The target was a type II toxin-antitoxin system HicB family antitoxin from Acidobacteriota.

Target sequence: MKSEAVSLPVIAGVPLDCSFWLEDDGWSGVCERLSVIVRGGSFEDAKKNMEAALQDHIERVLCEHLGRSSQRIA

Starting nanobody binder, numbered sequentially along the chain: QVQLVETGGGLVQAGGSLRLSCAASGRGFSTYDMAWFRQAPGTEREFVALISSKGITLYADSVKGRFVISRDNDKNMAYLQMNSLKSEDTAIYYCGAVSSSPPVVSIYPSSYDYWGQGTQVTVSS

Predicted complex (target, then binder):
Amino acid sequence: MKSEAVSLPVIAGVPLDCSFWLEDDGWSGVCERLSVIVRGGSFEDAKKNMEAALQDHIERVLCEHLGRSSQRIA
Amino acid sequence: QVQLVETGGGLVQAGGSLRLSCAASGRGFSTYDMAWFRQAPGTEREFVALISSKGITLYADSVKGRFVISRDNDKNMAYLQMNSLKSEDTAIYYCGAVSSSPPVVSIYPSSYDYWGQGTQVTVSS
Repeated sequence: MKSEAVSLPVIAGVPLDCSFWLEDDGWSGVCERLSVIVRGGSFEDAKKNMEAALQDHIERVLCEHLGRSSQRIA
Repeated sequence: QVQLVETGGGLVQAGGSLRLSCAASGRGFSTYDMAWFRQAPGTEREFVALISSKGITLYADSVKGRFVISRDNDKNMAYLQMNSLKSEDTAIYYCGAVSSSPPVVSIYPSSYDYWGQGTQVTVSS
């Protein structure tokens, strides 16, 4: 019997609807599905901040599912 | 810097309503993002609702359609109107605040700099 451990990279895309709008002191953006609000001085800044915030949220969720220990940090 | 005091908690029957208030003292309330979190015994502090300095609101899925967050910048107050209360809403409710204009308005407790002492909400069946 022979077993072989391999690392399989998996890439998955999840479309996330985000809304952006200009307010009197800058841009705001929201992703309601993942409960994220961002701000930026331009649309591009708000979009970059949203992408970073969404990435951070997804990484936290994945780390909890894939690398969970019995330890909790409050 | 701001100090926060929650009021309005109490005992209420399931299906009932309560309105929580968060009174802020100090300068610059209109520039703060405000949030409500709750904590039941043996659990971590859970996001309930937030309202940005610009009035943008977000809600936890568990309270959507039942709770309404609002603010009154003239009175330095934030409010949480809680309708159609359920026994699982029983918790200590905390008001949190963070200074204006972070690039991300956070649902995580660690992102909030100021907290009140909490007010108990108990929903009986």

All structures and changes in binding described here were computed, not measured.

## Step 1: Asp33

Binder aspartate 33, in the CDR1 loop, was changed to tryptophan. The starting design had no reliable binding pose, so the aspartate's partners were unknown. The variant was predicted to lose affinity. It could not be placed reliably either, leaving the loss unexplained, and the starting design remained the current lead.

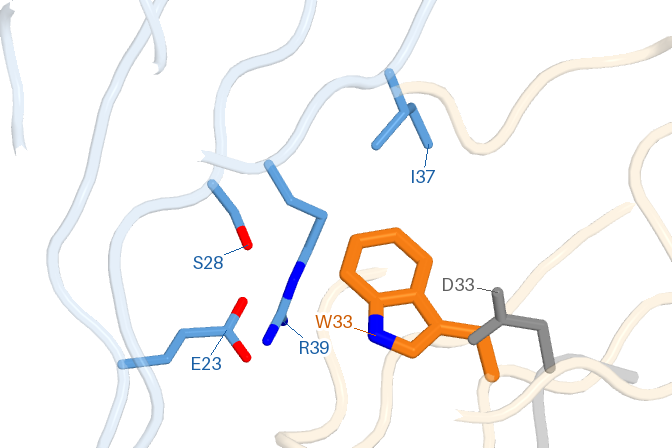
Aspartate 33 to tryptophan, with the old side chain gray, the new one orange, and target Glu23, Ser28, Ile37 and Arg39 blue. Throughout, dashed lines are the polar contacts of just the one model drawn; the text counts only contacts that most of the models share.

## Step 2: Asp33 and Ser101

Binder aspartate 33 went to serine and, in CDR3, serine 101 to arginine, neither having known partners. With both applied, binding was predicted to go down. The pair made the binder more positive, but no trustworthy pose linked that to the result.

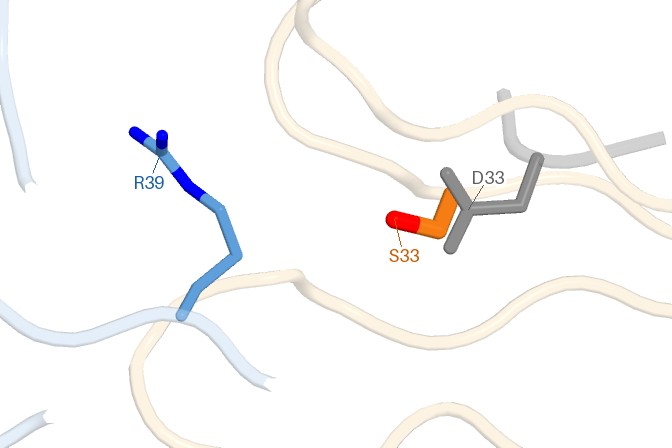
Aspartate 33 to serine, with target Arg39.

## Step 3: Leu50

Binder leucine 50, a CDR2 residue with unknown contacts, was changed to tryptophan. This was likely a setback for binding. The larger ring may have been hard to accommodate, though the pose stayed too uncertain to tell.

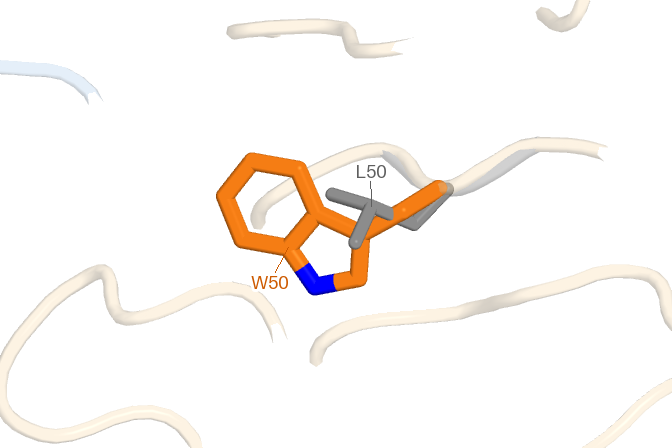
Leucine 50 to tryptophan, with the old binder laid onto the new pose and no target residue near enough to draw.

## Step 4: Lys54 and Tyr108

Binder lysine 54 went to leucine in CDR2, and tyrosine 108 to glutamine in CDR3, removing a charge and an aromatic ring whose partners were undefined. The modelled variant engaged the target less strongly than the current lead did. No dependable contacts emerged to say why.

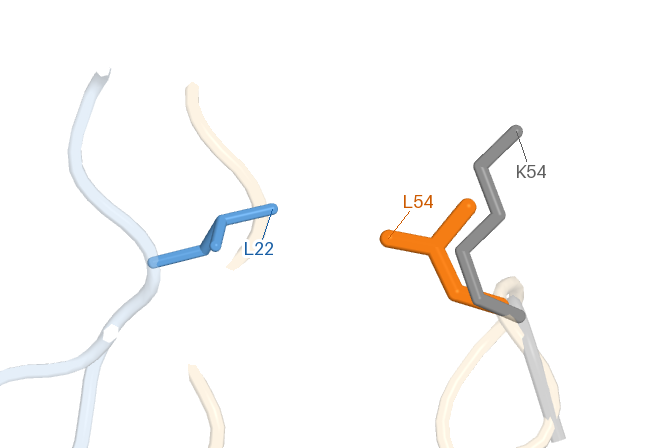
Lysine 54 to leucine near target Leu22, with the old binder laid onto the new pose.

## Step 5: Ser52 and Leu58

Two CDR2 residues without established contacts changed, serine 52 to threonine and leucine 58 to arginine. The variant was expected to lose affinity. Its placement was again uncertain, and the two effects could not be separated.

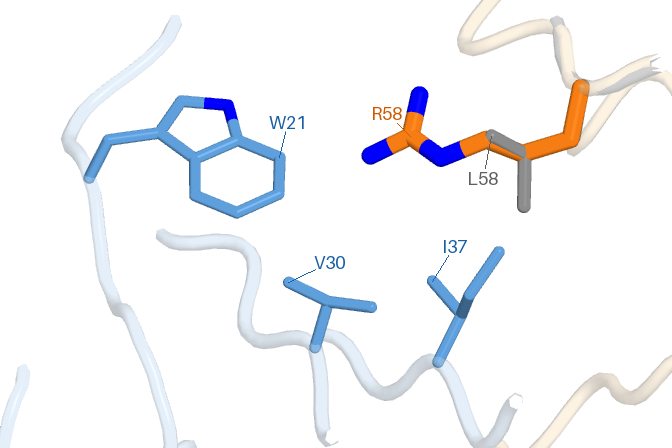
Leucine 58 to arginine near target Trp21, Val30 and Ile37, with the old binder laid onto the new pose.

## Step 6: Pro102, Val104 and Tyr108

In CDR3, whose contacts were still unknown, proline 102 went to serine, valine 104 to leucine and tyrosine 108 to glutamate. With all three applied, predicted binding stayed about flat. A tie between two poorly placed designs revealed little, and the starting design was kept.

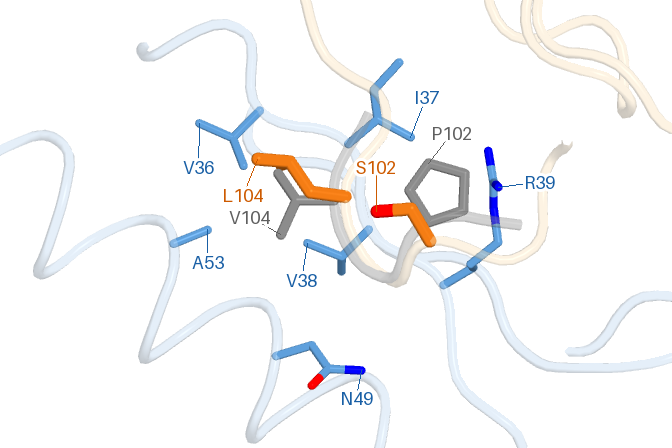
Valine 104 to leucine and proline 102 to serine, with target Val36 through Arg39, Asn49 and Ala53.

## Step 7: Ser111

Binder serine 111, in CDR3 and without known partners, was changed to aspartate. This was likely an improvement in binding, and the variant became the current lead. The binder now had a defined pose, yet its Asp111 made no lasting contact with the target. The benefit may have come through loop shape or longer-range electrostatics, but direct contacts did not explain it.

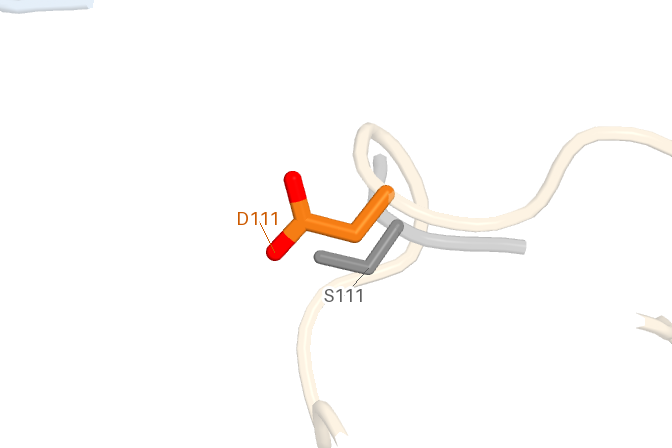
Serine 111 to aspartate, with no target residue near enough to draw.

## Step 8: Ile56 and Ile107

Binder isoleucine 56 went to leucine and isoleucine 107 to valine. The first, in CDR2, had rested against target Trp21 and Ile37, while the second, in CDR3, had grazed target Ser35. The modelled variant bound less strongly than the current lead. The leucine kept both partners, but the valine held no steady contact. Either altered branching or the shorter side chain could have loosened the fit.

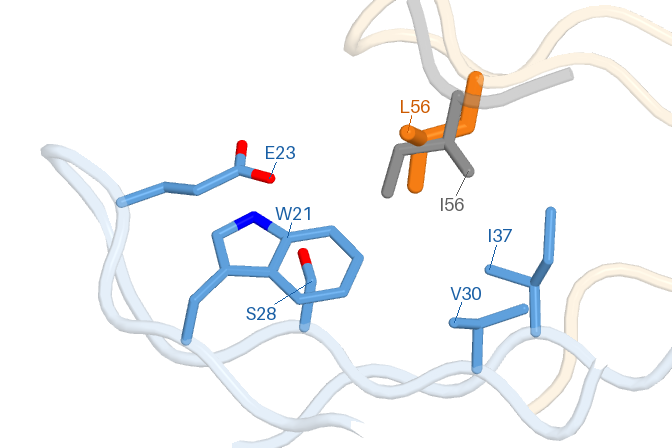
Isoleucine 56 to leucine, with target residues including Trp21, Val30 and Ile37.

## Step 9: Pro103 and Tyr108

In CDR3, proline 103 went to serine and tyrosine 108 to isoleucine. The proline had shared a backbone hydrogen bond with target Arg39 and leaned on Asn49. The tyrosine had hydrogen-bonded to target His57 and lain against Arg60.

The variant was predicted to lose a great deal of affinity, and its pose became uncertain. Serine lacks proline's rigidity, and isoleucine lacks tyrosine's ring and hydroxyl, so two anchors may have weakened together.

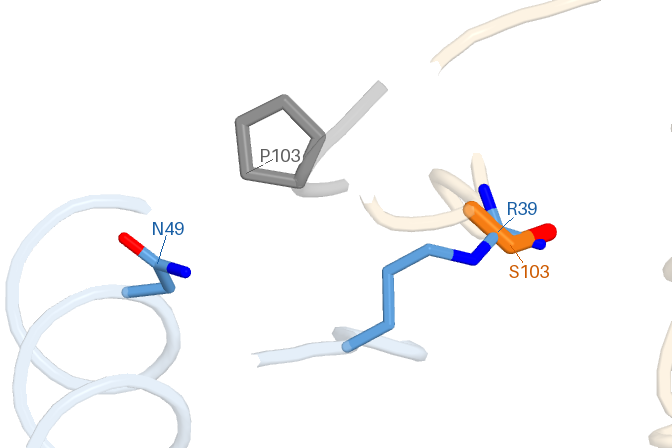
Proline 103 to serine near target Arg39 and Asn49, with the variant laid onto the earlier design's pose.

## Step 10: Asp33, Leu58 and Val105

Binder aspartate 33 went to leucine, leucine 58 to phenylalanine and valine 105 to isoleucine. The aspartate had formed a salt bridge with target Arg39, and the original leucine had covered target Ser35, Val36 and Ile37. The valine, in CDR3, had met target Ile37 through both packing and a backbone hydrogen bond.

With these substitutions, predicted binding fell sharply and no reliable pose remained. Leucine cannot pair with arginine's charge, making the lost salt bridge a plausible cause, though added bulk at the other sites could also have mattered.

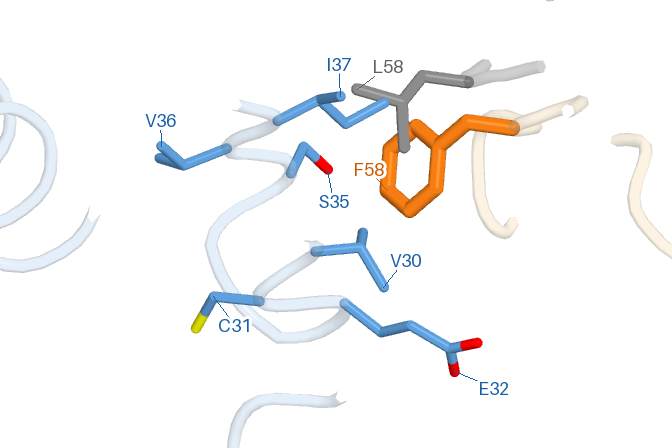
Leucine 58 to phenylalanine, with target Val30 through Glu32 and Ser35 through Ile37.

## Step 11: Pro102, Pro103 and Asp113

In CDR3, proline 102 went to asparagine, proline 103 to phenylalanine and aspartate 113 to tyrosine. Both prolines had hydrogen-bonded through their backbones to target Arg39, whereas the aspartate had no regular partner. The combination was likely a wash for binding and was not kept.

Binder Asn102 only brushed target Arg39, while Phe103 kept the backbone bond and packed against that arginine instead of target Asn49. Binder Tyr113 found no steady partner, but Leu58 and Val104 gained packing. Gains and losses may have cancelled, and the backbone bond at position 103 evidently did not require proline.

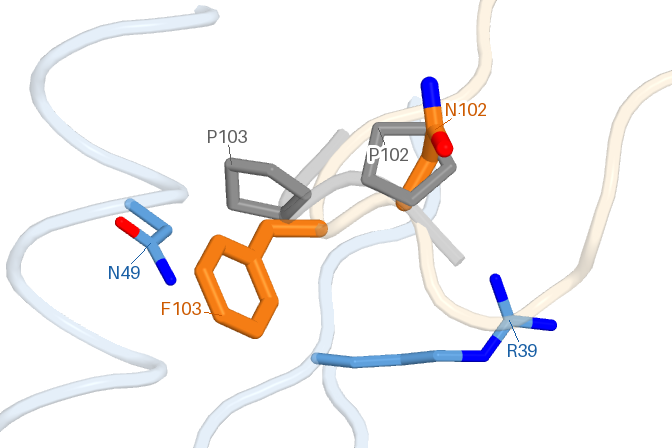
Proline 103 to phenylalanine and proline 102 to asparagine, with target Arg39 and Asn49.

## Step 12: Pro102 and Tyr108

Binder proline 102 went to isoleucine and tyrosine 108 to arginine. The proline had bonded to target Arg39, and the tyrosine had contacted target His57 and Arg60. In the prediction, the variant engaged the target less strongly than the current lead did.

Binder Ile102 kept the backbone bond, and Ser100 added another to the same target arginine. Binder Arg108, however, lost the hydrogen bond to target His57 and lay against the positive Arg60, suggesting charge repulsion as a cause.

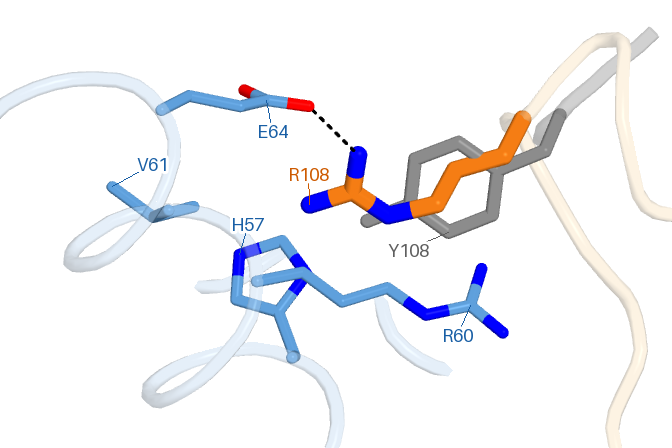
Tyrosine 108 to arginine, with target His57, Arg60, Val61 and Glu64.

## Step 13: Ile56 and Tyr108

Binder isoleucine 56, lying on target Trp21 and Ile37, went to leucine. Binder tyrosine 108, beside target His57 and Arg60, went to tryptophan. The variant was predicted to lose affinity.

The leucine retained both partners, and the tryptophan packed against target Arg60 and Val61 without the hydrogen bond to His57. Binder Ser100 gained a backbone bond to target Arg39, while binder Lys54 lost its packing on target Glu23. Leucine 56 had now appeared in two setbacks, which made it a suspect, although it was never tested alone.

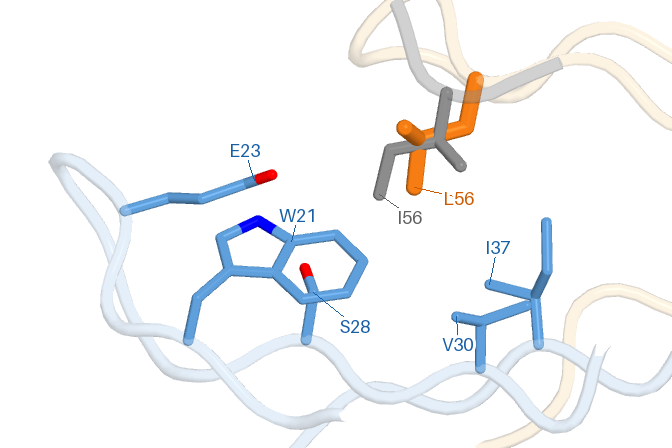
Isoleucine 56 to leucine, with target residues including Trp21, Glu23 and Ile37.

## Step 14: Pro102 and Val105

Binder proline 102 went to aspartate and valine 105 to phenylalanine. Their backbones had bonded to target Arg39 and Ile37, respectively. With both applied, computed binding went down.

The phenylalanine preserved the valine's contacts, but the aspartate only skimmed target Arg39. Binder Pro103 left target Asn49, although binder Leu58 and Val104 gained packing. A bulky ring against the target strand, or the loss of proline's stiffness, may have shifted the loop.

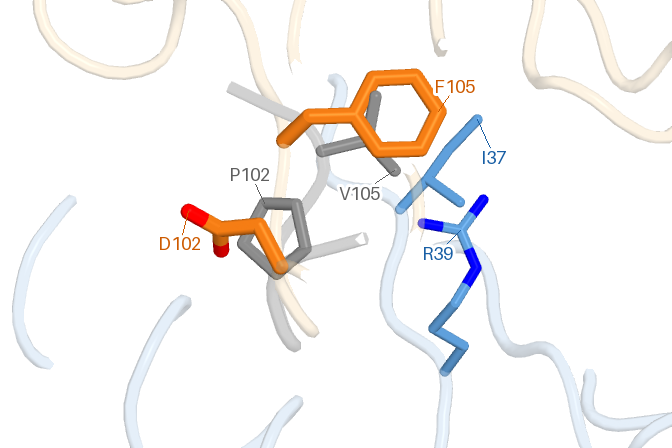
Valine 105 to phenylalanine and proline 102 to aspartate, with target Ile37 and Arg39.

## Step 15: Pro102 and Tyr108

Binder proline 102, bonded to target Arg39, went to arginine. Binder tyrosine 108, which met target His57 and Arg60, went to tryptophan. This was likely a large improvement in binding, and both joined Asp111 in the current lead.

The tryptophan lay against target His57 and Arg60, while the new arginine only grazed target Arg39. Binder Leu58 gained packing on target Val30 and Glu32. On the other hand, binder Pro103 left target Asn49, and framework Glu44 approached the similarly charged target Glu64.

A broad indole ring suits the flat faces of histidine and arginine, which may explain the gain. Yet tryptophan had also featured in the step 13 setback, so neither substitution could take sole credit.

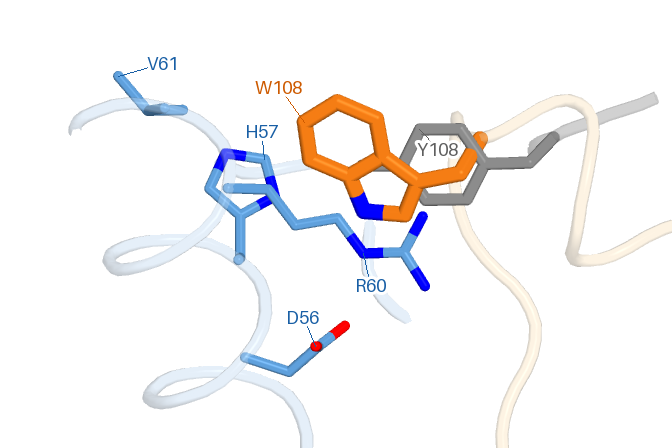
Tyrosine 108 to tryptophan, with target Asp56, His57, Arg60 and Val61.

## Step 16: Ser52 and Val105

Binder serine 52 went to threonine and valine 105 to tyrosine. The serine had lightly touched target Ile37 and Arg39, and the valine had paired backbones with that isoleucine. The modelled variant engaged the target far less strongly than the current lead did and lost its defined pose. Together with step 14, this suggested that aromatic rings fit poorly at position 105, though threonine 52 had also appeared in an earlier setback.

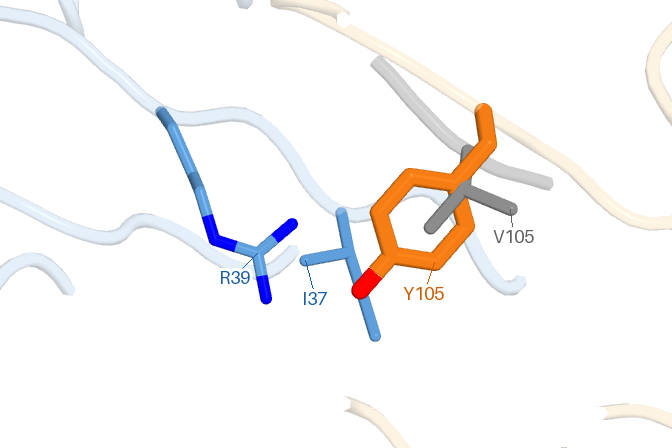
Valine 105 to tyrosine, with target Ile37 and Arg39.

## Step 17: Ser53, Val105 and Ser106

Binder serine 53 went to tyrosine in CDR2, with valine 105 to leucine and serine 106 to aspartate in CDR3. The first had grazed target Arg39, the second had paired with target Ile37, and the third had hydrogen-bonded to the backbone of target Ser35 while touching Val36. The variant was predicted to gain affinity and became the current lead.

Binder Tyr53 hydrogen-bonded to target Asp25 and lay against Arg39, and the leucine kept the valine's contacts. Binder Arg102 gained a backbone bond to target Arg39, and binder Pro103 returned to target Asn49. These additions may have outweighed the costs: binder Asp106 lost the serine's contacts, it and Asp111 sat near the negative target Asp56, and binder Val104 left target Val38.

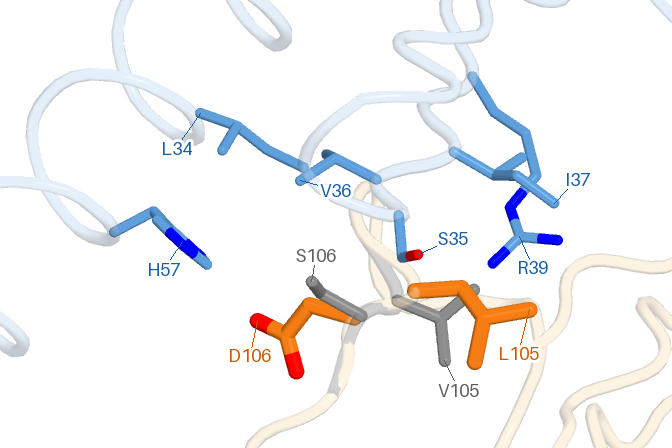
Valine 105 to leucine and serine 106 to aspartate, with target Leu34 through Ile37, Arg39 and His57.

## Step 18: Asp33 and Ile107

Binder aspartate 33, salt-bridged to target Arg39, went to threonine. Binder isoleucine 107, resting on target Ser35 and His57, went to leucine. With both applied, predicted binding dropped steeply.

The leucine kept both partners, but the threonine had no steady contact. Binder Arg102 and Pro103 lost the contacts gained in step 17. Binder Tyr53 added a hydrogen bond to target Arg39, and binder Asp106 traded its closeness to target Asp56 for packing on Val36. As in step 10, the missing salt bridge was the likeliest cause, though it was not isolated.

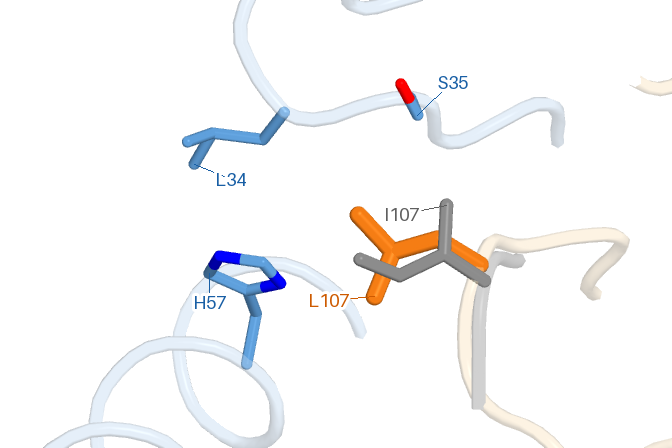
Isoleucine 107 to leucine, with target Leu34, Ser35 and His57.

## What the predictions favored

The best design came from step 17: QVQLVETGGGLVQAGGSLRLSCAASGRGFSTYDMAWFRQAPGTEREFVALISYKGITLYADSVKGRFVISRDNDKNMAYLQMNSLKSEDTAIYYCGAVSSSRPVLDIWPSDYDYWGQGTQVTVSS

It carried Tyr53, Arg102, Leu105, Asp106, Trp108 and Asp111, had a confidently modelled interface, and was predicted to bind far better than the start.

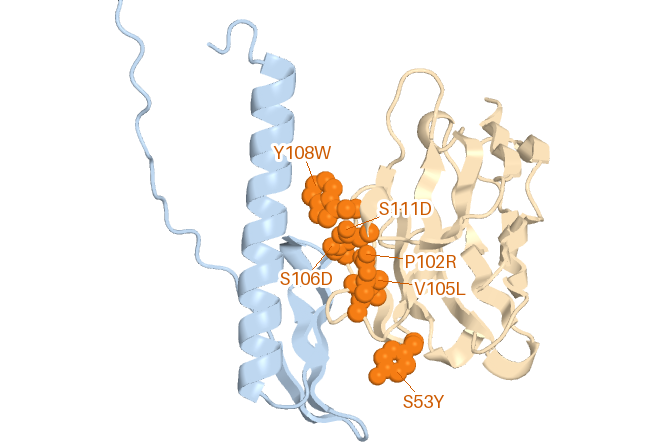
The final complex, with the target pale blue, the binder pale orange and side chains that differ from the start as orange spheres.

The predictions favored a binder that paired its CDR3 backbone, at positions 103 and 105, with the target strand bearing Arg39 and Ile37. Around target Arg39, the best design placed an aspartate at 33 for a salt bridge and a tyrosine at 53 for packing. Binder Lys54 complemented target Asp24 and Asp25, while aliphatic side chains at binder positions 56, 58 and 105 covered the hydrophobic patch of target Trp21, Val30 and Ile37.

Along the target helix, the favored design set Val104 on target Ala53, Ile107 on target His57, and a large aromatic ring at 108 across target His57, Arg60 and Val61. Target Arg60 also received a hydrogen bond from binder Ser110 and a salt bridge from binder Asp111. Like charges near target Asp56 and Glu64 were tolerated, but were not shown to help.

Mostly on the evidence of combined substitutions, the predictions argued against removing the binder's acid at 33, swapping isoleucine 56 for leucine, replacing leucine 58, putting threonine at 52 or an aromatic ring at 105, and placing a positive or aliphatic side chain at 108.